Substitutions in a minibinder against a copper-binding protein

The target is a copper-binding protein from Sphingomonadales, possibly a single domain of it.

Target sequence: MKKTLMIATLMAVPLTLSACGKKTEQPAPVATQAMDKQAMDAMAAPAAPKTGSGEGKVVSVNASTGAITIEHGPIQQIDWPAMTMGFTAKPELLKGIAAGDKVAFEIKGSGENYEVTSIRKE

Starting binder, 67 residues: SIESFFSAAKGPNAELFRKNGKKALKEIRKAKSKEEAKERILAFVRKQGLPSELVPLYLEMVREIEQ

Structure prediction before any mutation:
Amino acid sequence: MKKTLMIATLMAVPLTLSACGKKTEQPAPVATQAMDKQAMDAMAAPAAPKTGSGEGKVVSVNASTGAITIEHGPIQQIDWPAMTMGFTAKPELLKGIAAGDKVAFEIKGSGENYEVTSIRKE
Amino acid sequence: SIESFFSAAKGPNAELFRKNGKKALKEIRKAKSKEEAKERILAFVRKQGLPSELVPLYLEMVREIEQ
């Protein structure tokens, strides 16, 4: 079954499941070695921005505001499907970019805030 | 937790993300695979007329559910 387990199962026998004071670490098969410093850093889920690269077609661009909308293919590094999304970019990067252009680009960001860090016409 | 994930969302569309969260979750739970979940999220966002910027947030929600 899924990790969400419908949740109720995890609470049924909490005292023995809490033998180490927490249930979340019991089902972590890799965690035995994870008590060292490197594993702790990984479990802290770094807040570092995600990066990815993709290709797409420029739908619209406003170099004055640094806004660009791209109909892009999948961005595998961050597990994004093909879609049309708006990005920000430094206006200098958008120089010479126009609607209809086929571009290769790189992005960086998190949540809903992604910035184009590199873009070129193909 | 799902409710904590909704509360932690920030950005110009965070309220829309939360307002539509239960409907999105319902669509995601119909999926039989991660790839199907992505397609359902795209369809949901388009059908509801929501900003595409919500797609990355709902994708992160899928990962949270899988934990």

None of these binders has been made or tested, so every structure and binding effect is a prediction.

Problem: Does changing glutamate 60 to lysine hurt the starting binder's binding?

Solution: Yes, it hurts predicted binding. Glu60, in the binder's fourth helix, grazes target Lys50 and Gly111, and the variant has no reliable bound model. Placing a positive charge near Lys50 plausibly causes repulsion. Glu60 stays.

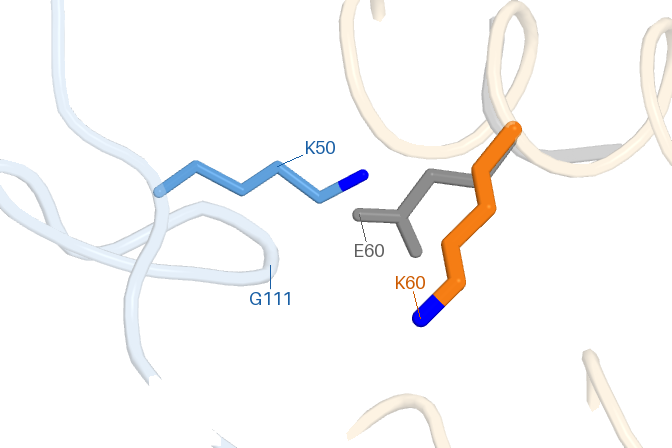
Glutamate 60 to lysine overlaid on the earlier pose, with the old side chain gray, the new orange, and target Lys50 and Gly111 blue. Here and below, any dashes link polar atoms that lie close in one sampled model; the description keeps to bonds found in a majority of the models.

Problem: Would changing leucine 54 to asparagine hurt the binder's grip on the target?

Solution: Yes, it is expected to weaken binding. Leu54, in helix 4, only brushes target Glu112, which hardly explains why the variant cannot be placed with confidence. Asparagine's poor fit for helices may contribute. Leu54 stays.

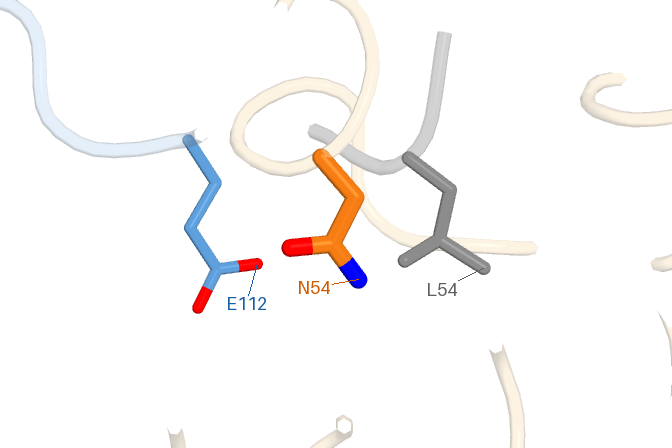
Leucine 54 to asparagine, overlaid near target Glu112.

Problem: What binding outcome is expected from valine 55 to glutamate plus glutamate 66 to aspartate?

Solution: Likely impaired, so the starting design stands. In helix 4, Val55 rests against target Met83, while Glu66 has no lasting contact. The variant's placement is uncertain. A charge against nonpolar methionine is the likelier culprit, though neither substitution is tried alone.

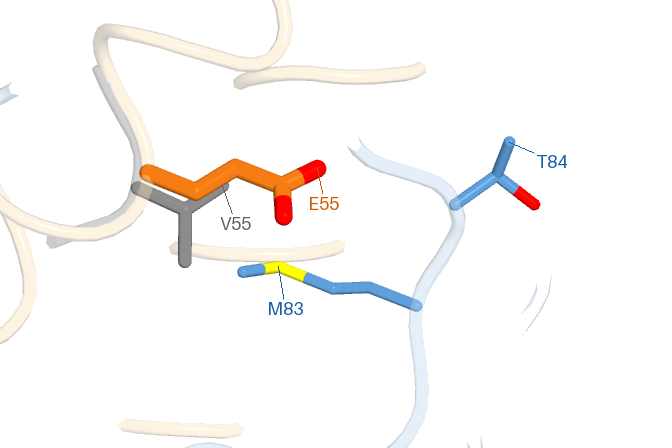
Valine 55 to glutamate, overlaid near target Met83 and Thr84.

Problem: Should a variant with lysine 38 to asparagine and methionine 61 to valine bind worse than the best design so far?

Solution: No, it is predicted to bind better, and both substitutions are kept. In helix 3, Lys38 forms a salt bridge with target Asp79. The shorter, neutral Asn38 instead hydrogen-bonds to that residue's backbone and lies against target Pro81, possibly a closer fit to this loop. Position 61, in helix 4, has no steady contact before or after, but its share of the gain cannot be separated.

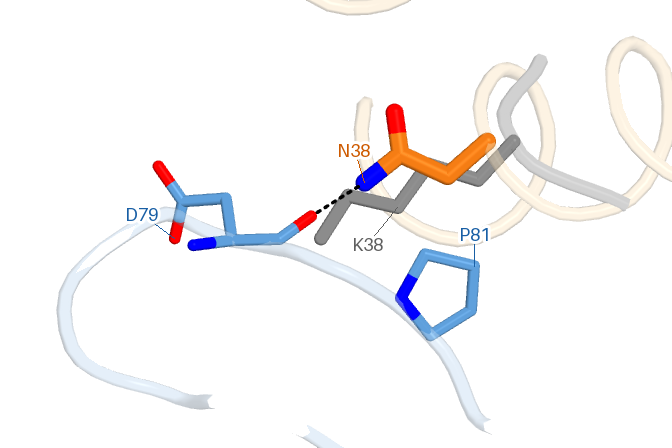
Lysine 38 to asparagine, with target Asp79 and Pro81.

Problem: Is a variant with leucine 57 to isoleucine, leucine 59 to isoleucine and arginine 63 to histidine worse at binding?

Solution: No, predicted binding is comparable, and these helix 4 changes are not kept. Ile57 still meets target Gly111 and Glu112, while Ile59 keeps target Trp80 and adds Asp79. His63 hydrogen-bonds to Asp79, which Arg63 only skimmed. Binder Lys34 also gains packing there, but binder Glu60 loses the salt bridge it now makes with target Lys50. Gains and losses may cancel.

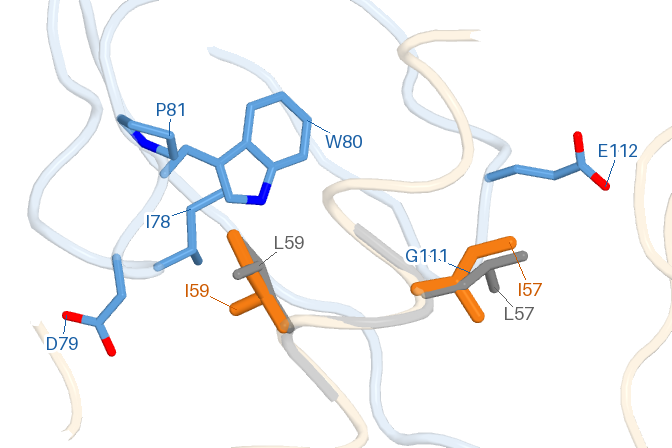
Leucines 57 and 59 to isoleucine, with target Asp79, Trp80, Gly111 and Glu112.

Problem: Is alanine 8 to phenylalanine affinity-enhancing, affinity-reducing or affinity-neutral?

Solution: Affinity-neutral, by prediction. Ala8, in helix 1, has no regular partner on the target, whereas the larger ring reaches target Met43. An added nonpolar contact does not necessarily bring a benefit, and Ala8 stays.

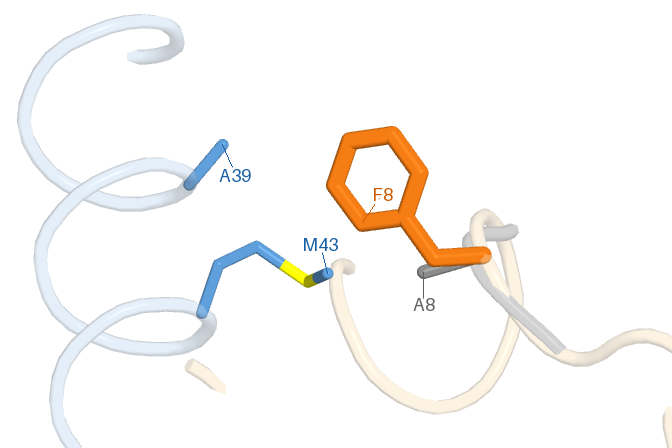
Alanine 8 to phenylalanine, with target Ala39 and Met43.

Problem: Does isoleucine 65 to leucine hurt binding?

Solution: No, computed binding is essentially unchanged. Near the end of helix 4, Ile65 makes no lasting contact and leucine merely grazes target Met1. The substitution is not adopted here.

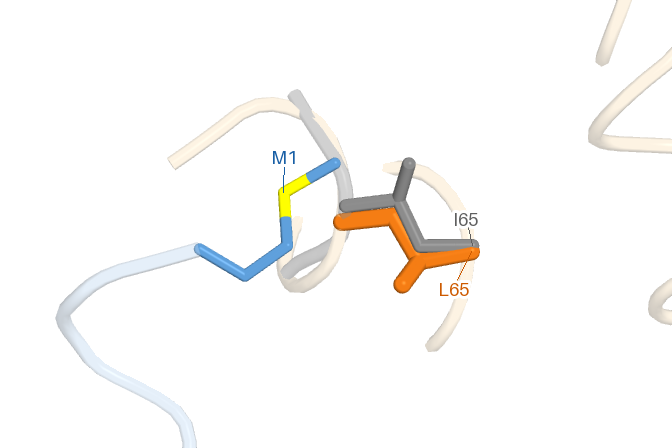
Isoleucine 65 to leucine, with target Met1.

Problem: Would leucine 42 to valine loosen the binder's grip?

Solution: No, it is predicted to improve it greatly, and Val42 is carried forward. Both side chains sit in helix 3 against target Pro81 and Met83, so the contacts alone do not explain the gain. Perhaps the smaller valine preserves the nonpolar match while letting the helix settle closer.

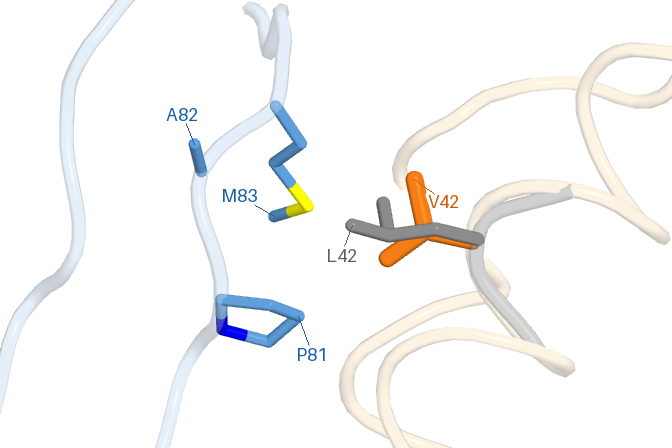
Leucine 42 to valine, with target Pro81, Ala82 and Met83.

Problem: What is the expected binding outcome of leucine 57 to phenylalanine?

Solution: Likely much impaired relative to the best design so far. Either residue lies against target Gly111 and Glu112, so no lost partner accounts for it. The rigid ring may be too bulky for this loop, where isoleucine was tolerated alongside other changes. Leu57 stays.

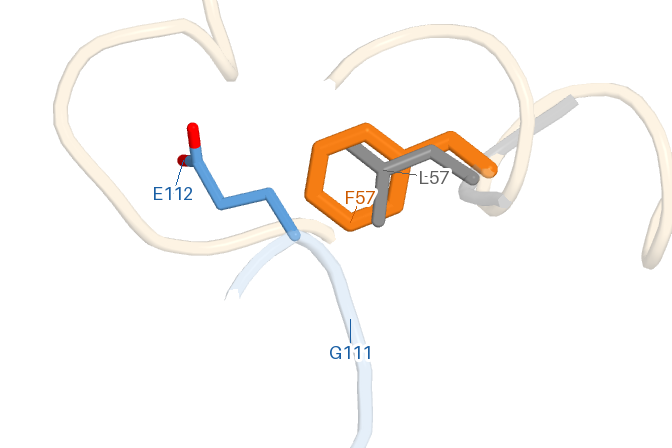
Leucine 57 to phenylalanine, with target Gly111 and Glu112.

Problem: Should proline 56 to valine with leucine 59 to glutamine make binding worse?

Solution: Yes, far worse in the prediction, and both are dropped. In helix 4, Pro56 nestles among target Trp80, Met85 and Tyr114, and Leu59 also leans on Trp80. No dependable pose emerges for the variant. Reshaping one contact and making the other polar could each disrupt this hydrophobic patch.

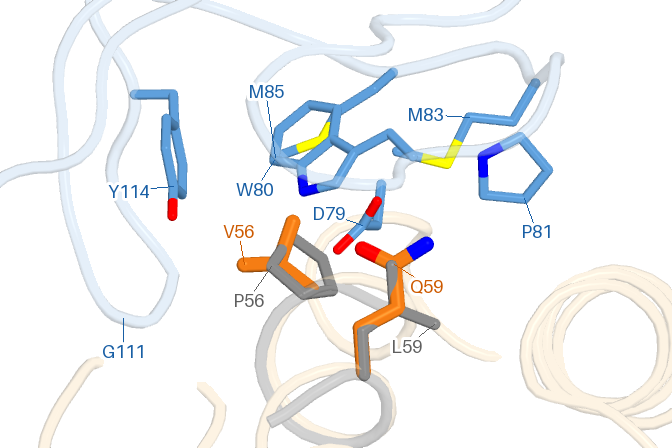
Proline 56 to valine and leucine 59 to glutamine, overlaid near target Trp80, Met85 and Tyr114.

Problem: Is a variant with glutamate 53 to leucine, leucine 59 to tyrosine and glutamate 64 to tyrosine worse at binding?

Solution: Yes, it is modelled as far worse and is discarded. Of these helix 4 residues, Glu53 touches target Glu112, Leu59 touches target Trp80, and Glu64 has no steady partner. With three changes and no trustworthy pose, this variant alone cannot identify the cause.

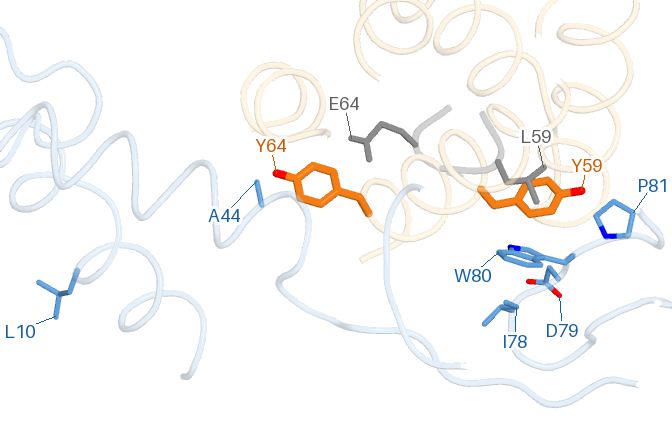
Leucine 59 and glutamate 64 to tyrosine, with target Leu10, Ala44 and Ile78 through Pro81.

Problem: Is leucine 59 to tyrosine alone affinity-enhancing, affinity-reducing or affinity-neutral?

Solution: Strongly affinity-reducing, as computed. Tyr59 retains target Trp80 and reaches target Pro81, but binder Val42 loses its own contact with Pro81. The large ring may crowd helix 3 away, and could be enough to explain the previous result. Leu59 stays.

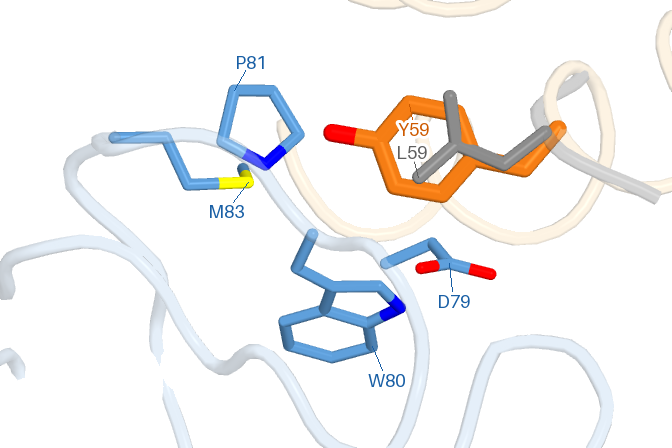
Leucine 59 to tyrosine, with target Asp79, Trp80, Pro81 and Met83.

Problem: Does combining asparagine 13 to aspartate, leucine 59 to phenylalanine and glutamate 60 to asparagine hurt binding?

Solution: Yes, it badly hurts predicted binding, leaving no convincing pose, and none is kept. Asn13, in a binder loop, hydrogen-bonds to target Glu112, which aspartate could repel. Phe59 brings another large ring toward target Trp80, and Asn60 cannot keep the salt bridge to target Lys50. Any of these may contribute.

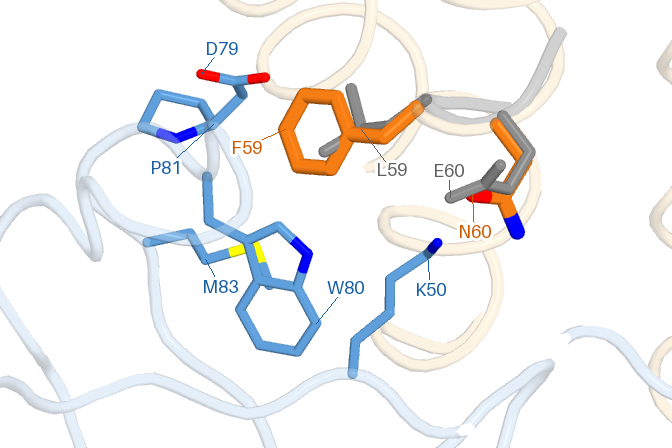
Leucine 59 to phenylalanine and glutamate 60 to asparagine, overlaid near target Lys50 and Trp80.

Problem: Would serine 33 to asparagine, valine 42 to methionine and leucine 57 to methionine hurt the binder's grip?

Solution: Yes, they are expected to weaken it greatly and are rejected. Loop residue Ser33 has no steady contact, whereas Val42 meets target Pro81 and Met83, and Leu57 meets target Gly111 and Glu112. The variant cannot be reliably positioned. A long methionine would run against the apparent preference for a small residue at 42, though its effect is not isolated.

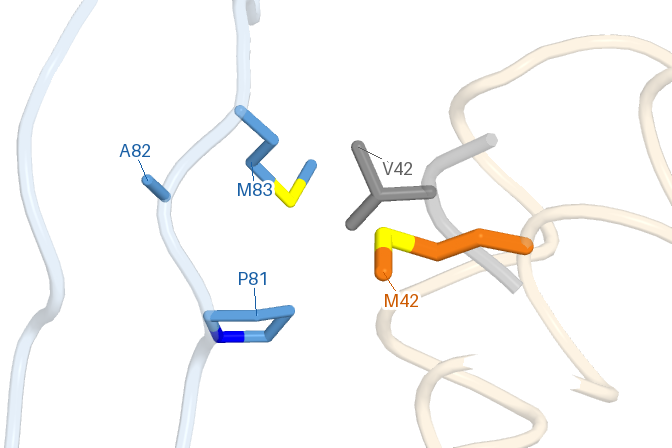
Valine 42 to methionine, with target Pro81, Ala82 and Met83.

Problem: What binding outcome is expected from asparagine 38 to glutamine plus glutamate 53 to valine?

Solution: Likely impaired, so neither is kept. Gln38 preserves the contacts with target Asp79 and Pro81, and Val53 still touches target Glu112. Yet the binder shifts: its Leu59 gains Pro81 as Val42 loses it, and its Pro12 leaves Glu112. The cost may lie in that rearrangement.

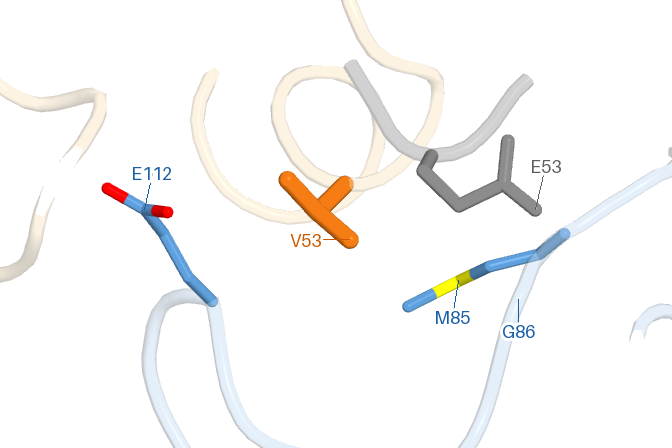
Glutamate 53 to valine, with target Met85, Gly86 and Glu112.

Problem: Should a variant with glutamate 53 to glutamine, glutamate 64 to alanine and isoleucine 65 to leucine bind worse than the best design so far?

Solution: No, it is predicted to bind better, and all three are kept. The pose shifts, and Gln53 adds a hydrogen bond to the backbone of target Gly86 while staying against target Glu112. Removing a negative charge beside that glutamate may also help. Position 64 still has no steady contact, and Leu65, neutral alone earlier, just brushes target Met1 and Lys3. Gln53 is a plausible but unproven source of the gain.

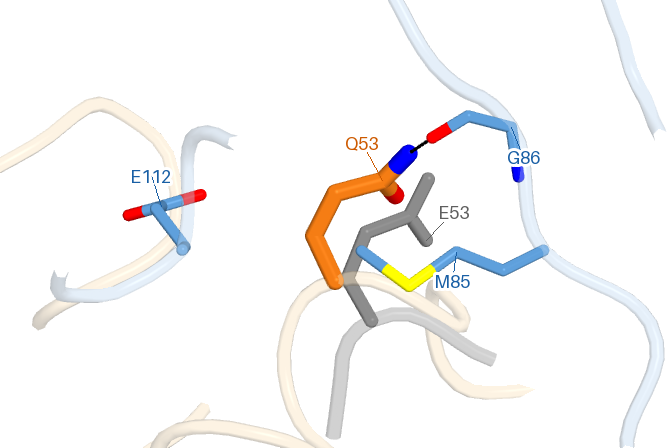
Glutamate 53 to glutamine, with target Met85, Gly86 and Glu112.

Problem: Is a variant with proline 12 to lysine and isoleucine 28 to valine worse at binding?

Solution: No, the predictions are comparable, and neither is adopted. The binder shifts, and its loop loses both position 12's packing and Asn13's backbone hydrogen bond with target Glu112. In helix 2, position 28 loses a faint touch on target Met1. These contacts appear dispensable here.

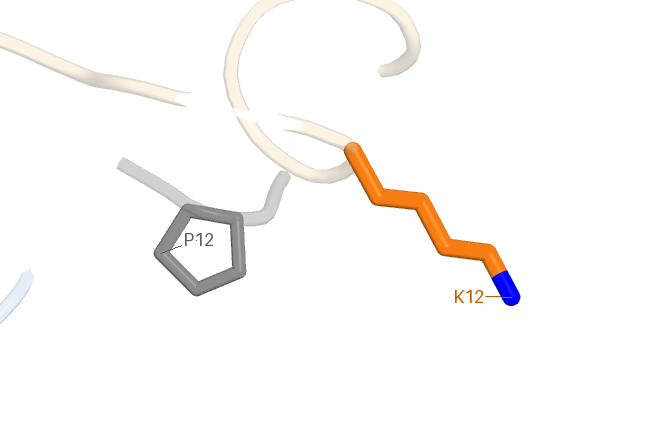
Proline 12 to lysine, with no target residue near enough to draw.

Problem: Is valine 62 to histidine with leucine 65 to serine affinity-enhancing, affinity-reducing or affinity-neutral?

Solution: Strongly affinity-reducing in the prediction, so both are dropped. Val62 and Leu65 only skim the target's N-terminus, too little to explain the loss of a credible pose. Polar replacements might disturb how helix 4 packs within the binder.

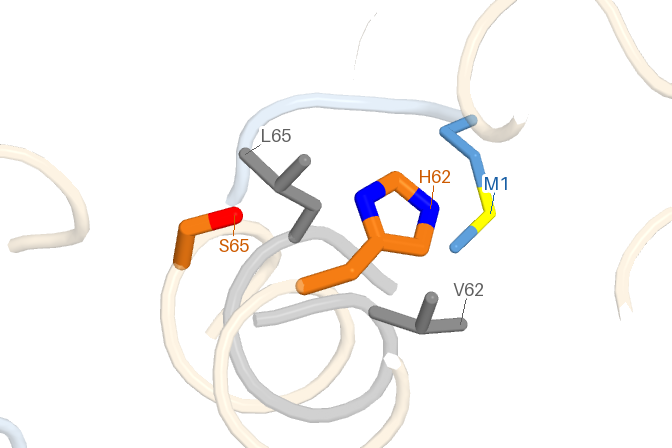
Valine 62 to histidine and leucine 65 to serine, overlaid near target Met1.

Problem: Does glutamine 53 to glutamate with leucine 59 to glutamate hurt binding?

Solution: Yes, it severely hurts predicted binding, and neither is kept. The variant finds no reliable pose. Gln53, which bonds to target Gly86, reverts to an acid beside target Glu112, and a charge replaces the leucine against target Trp80. Earlier designs accommodate Glu53, so Glu59 is the stronger suspect.

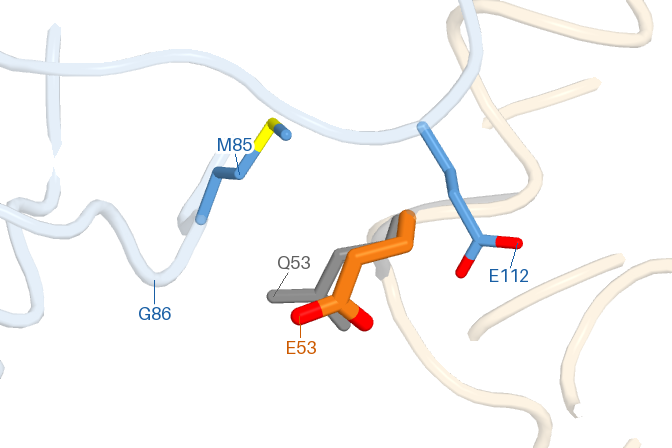
Glutamine 53 to glutamate, overlaid near target Met85, Gly86 and Glu112.

The best design overall carries Asn38, Val42, Gln53, Val61, Ala64 and Leu65. Its interface is confidently modelled, and it is predicted to bind far better than the start.

Final sequence: SIESFFSAAKGPNAELFRKNGKKALKEIRKAKSKEEANERIVAFVRKQGLPSQLVPLYLEVVRALEQ

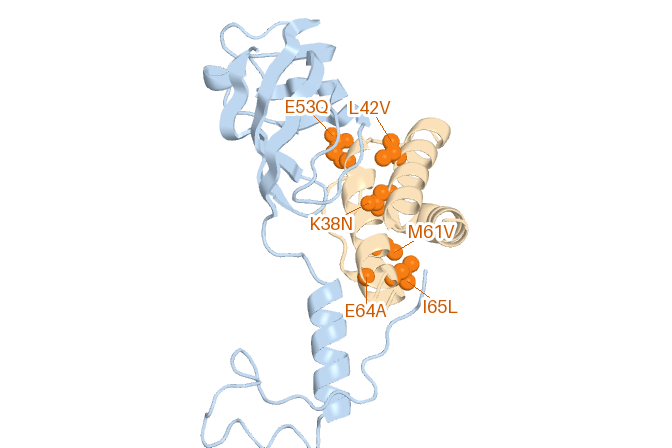
The final complex, with the target pale blue, the binder pale orange and the substituted side chains as orange spheres.

The predictions favor compact nonpolar side chains against the target's Trp80, Pro81, Met83 and Met85: binder Val42, Val55, Pro56 and Leu59. Valine at 42 has the clearest support, from a single substitution. Leucine also suits position 57, against target Gly111 and Glu112.

Around this core they favor neutral amides that hydrogen-bond to the target's backbone, Asn38 to Asp79 and Gln53 to Gly86, although each arrives with other substitutions. Binder Asn13 bonds to target Glu112, and complementary charges complete the rim, with binder Glu60 facing target Lys50, and binder Lys34 and Arg63 facing target Asp79.

They disfavor aromatic rings at 57 and 59, lysine at 60 and asparagine at 54. Combined variants also suggest avoiding a long side chain at 42, and polar or charged residues at 55, 59, 62 and 65.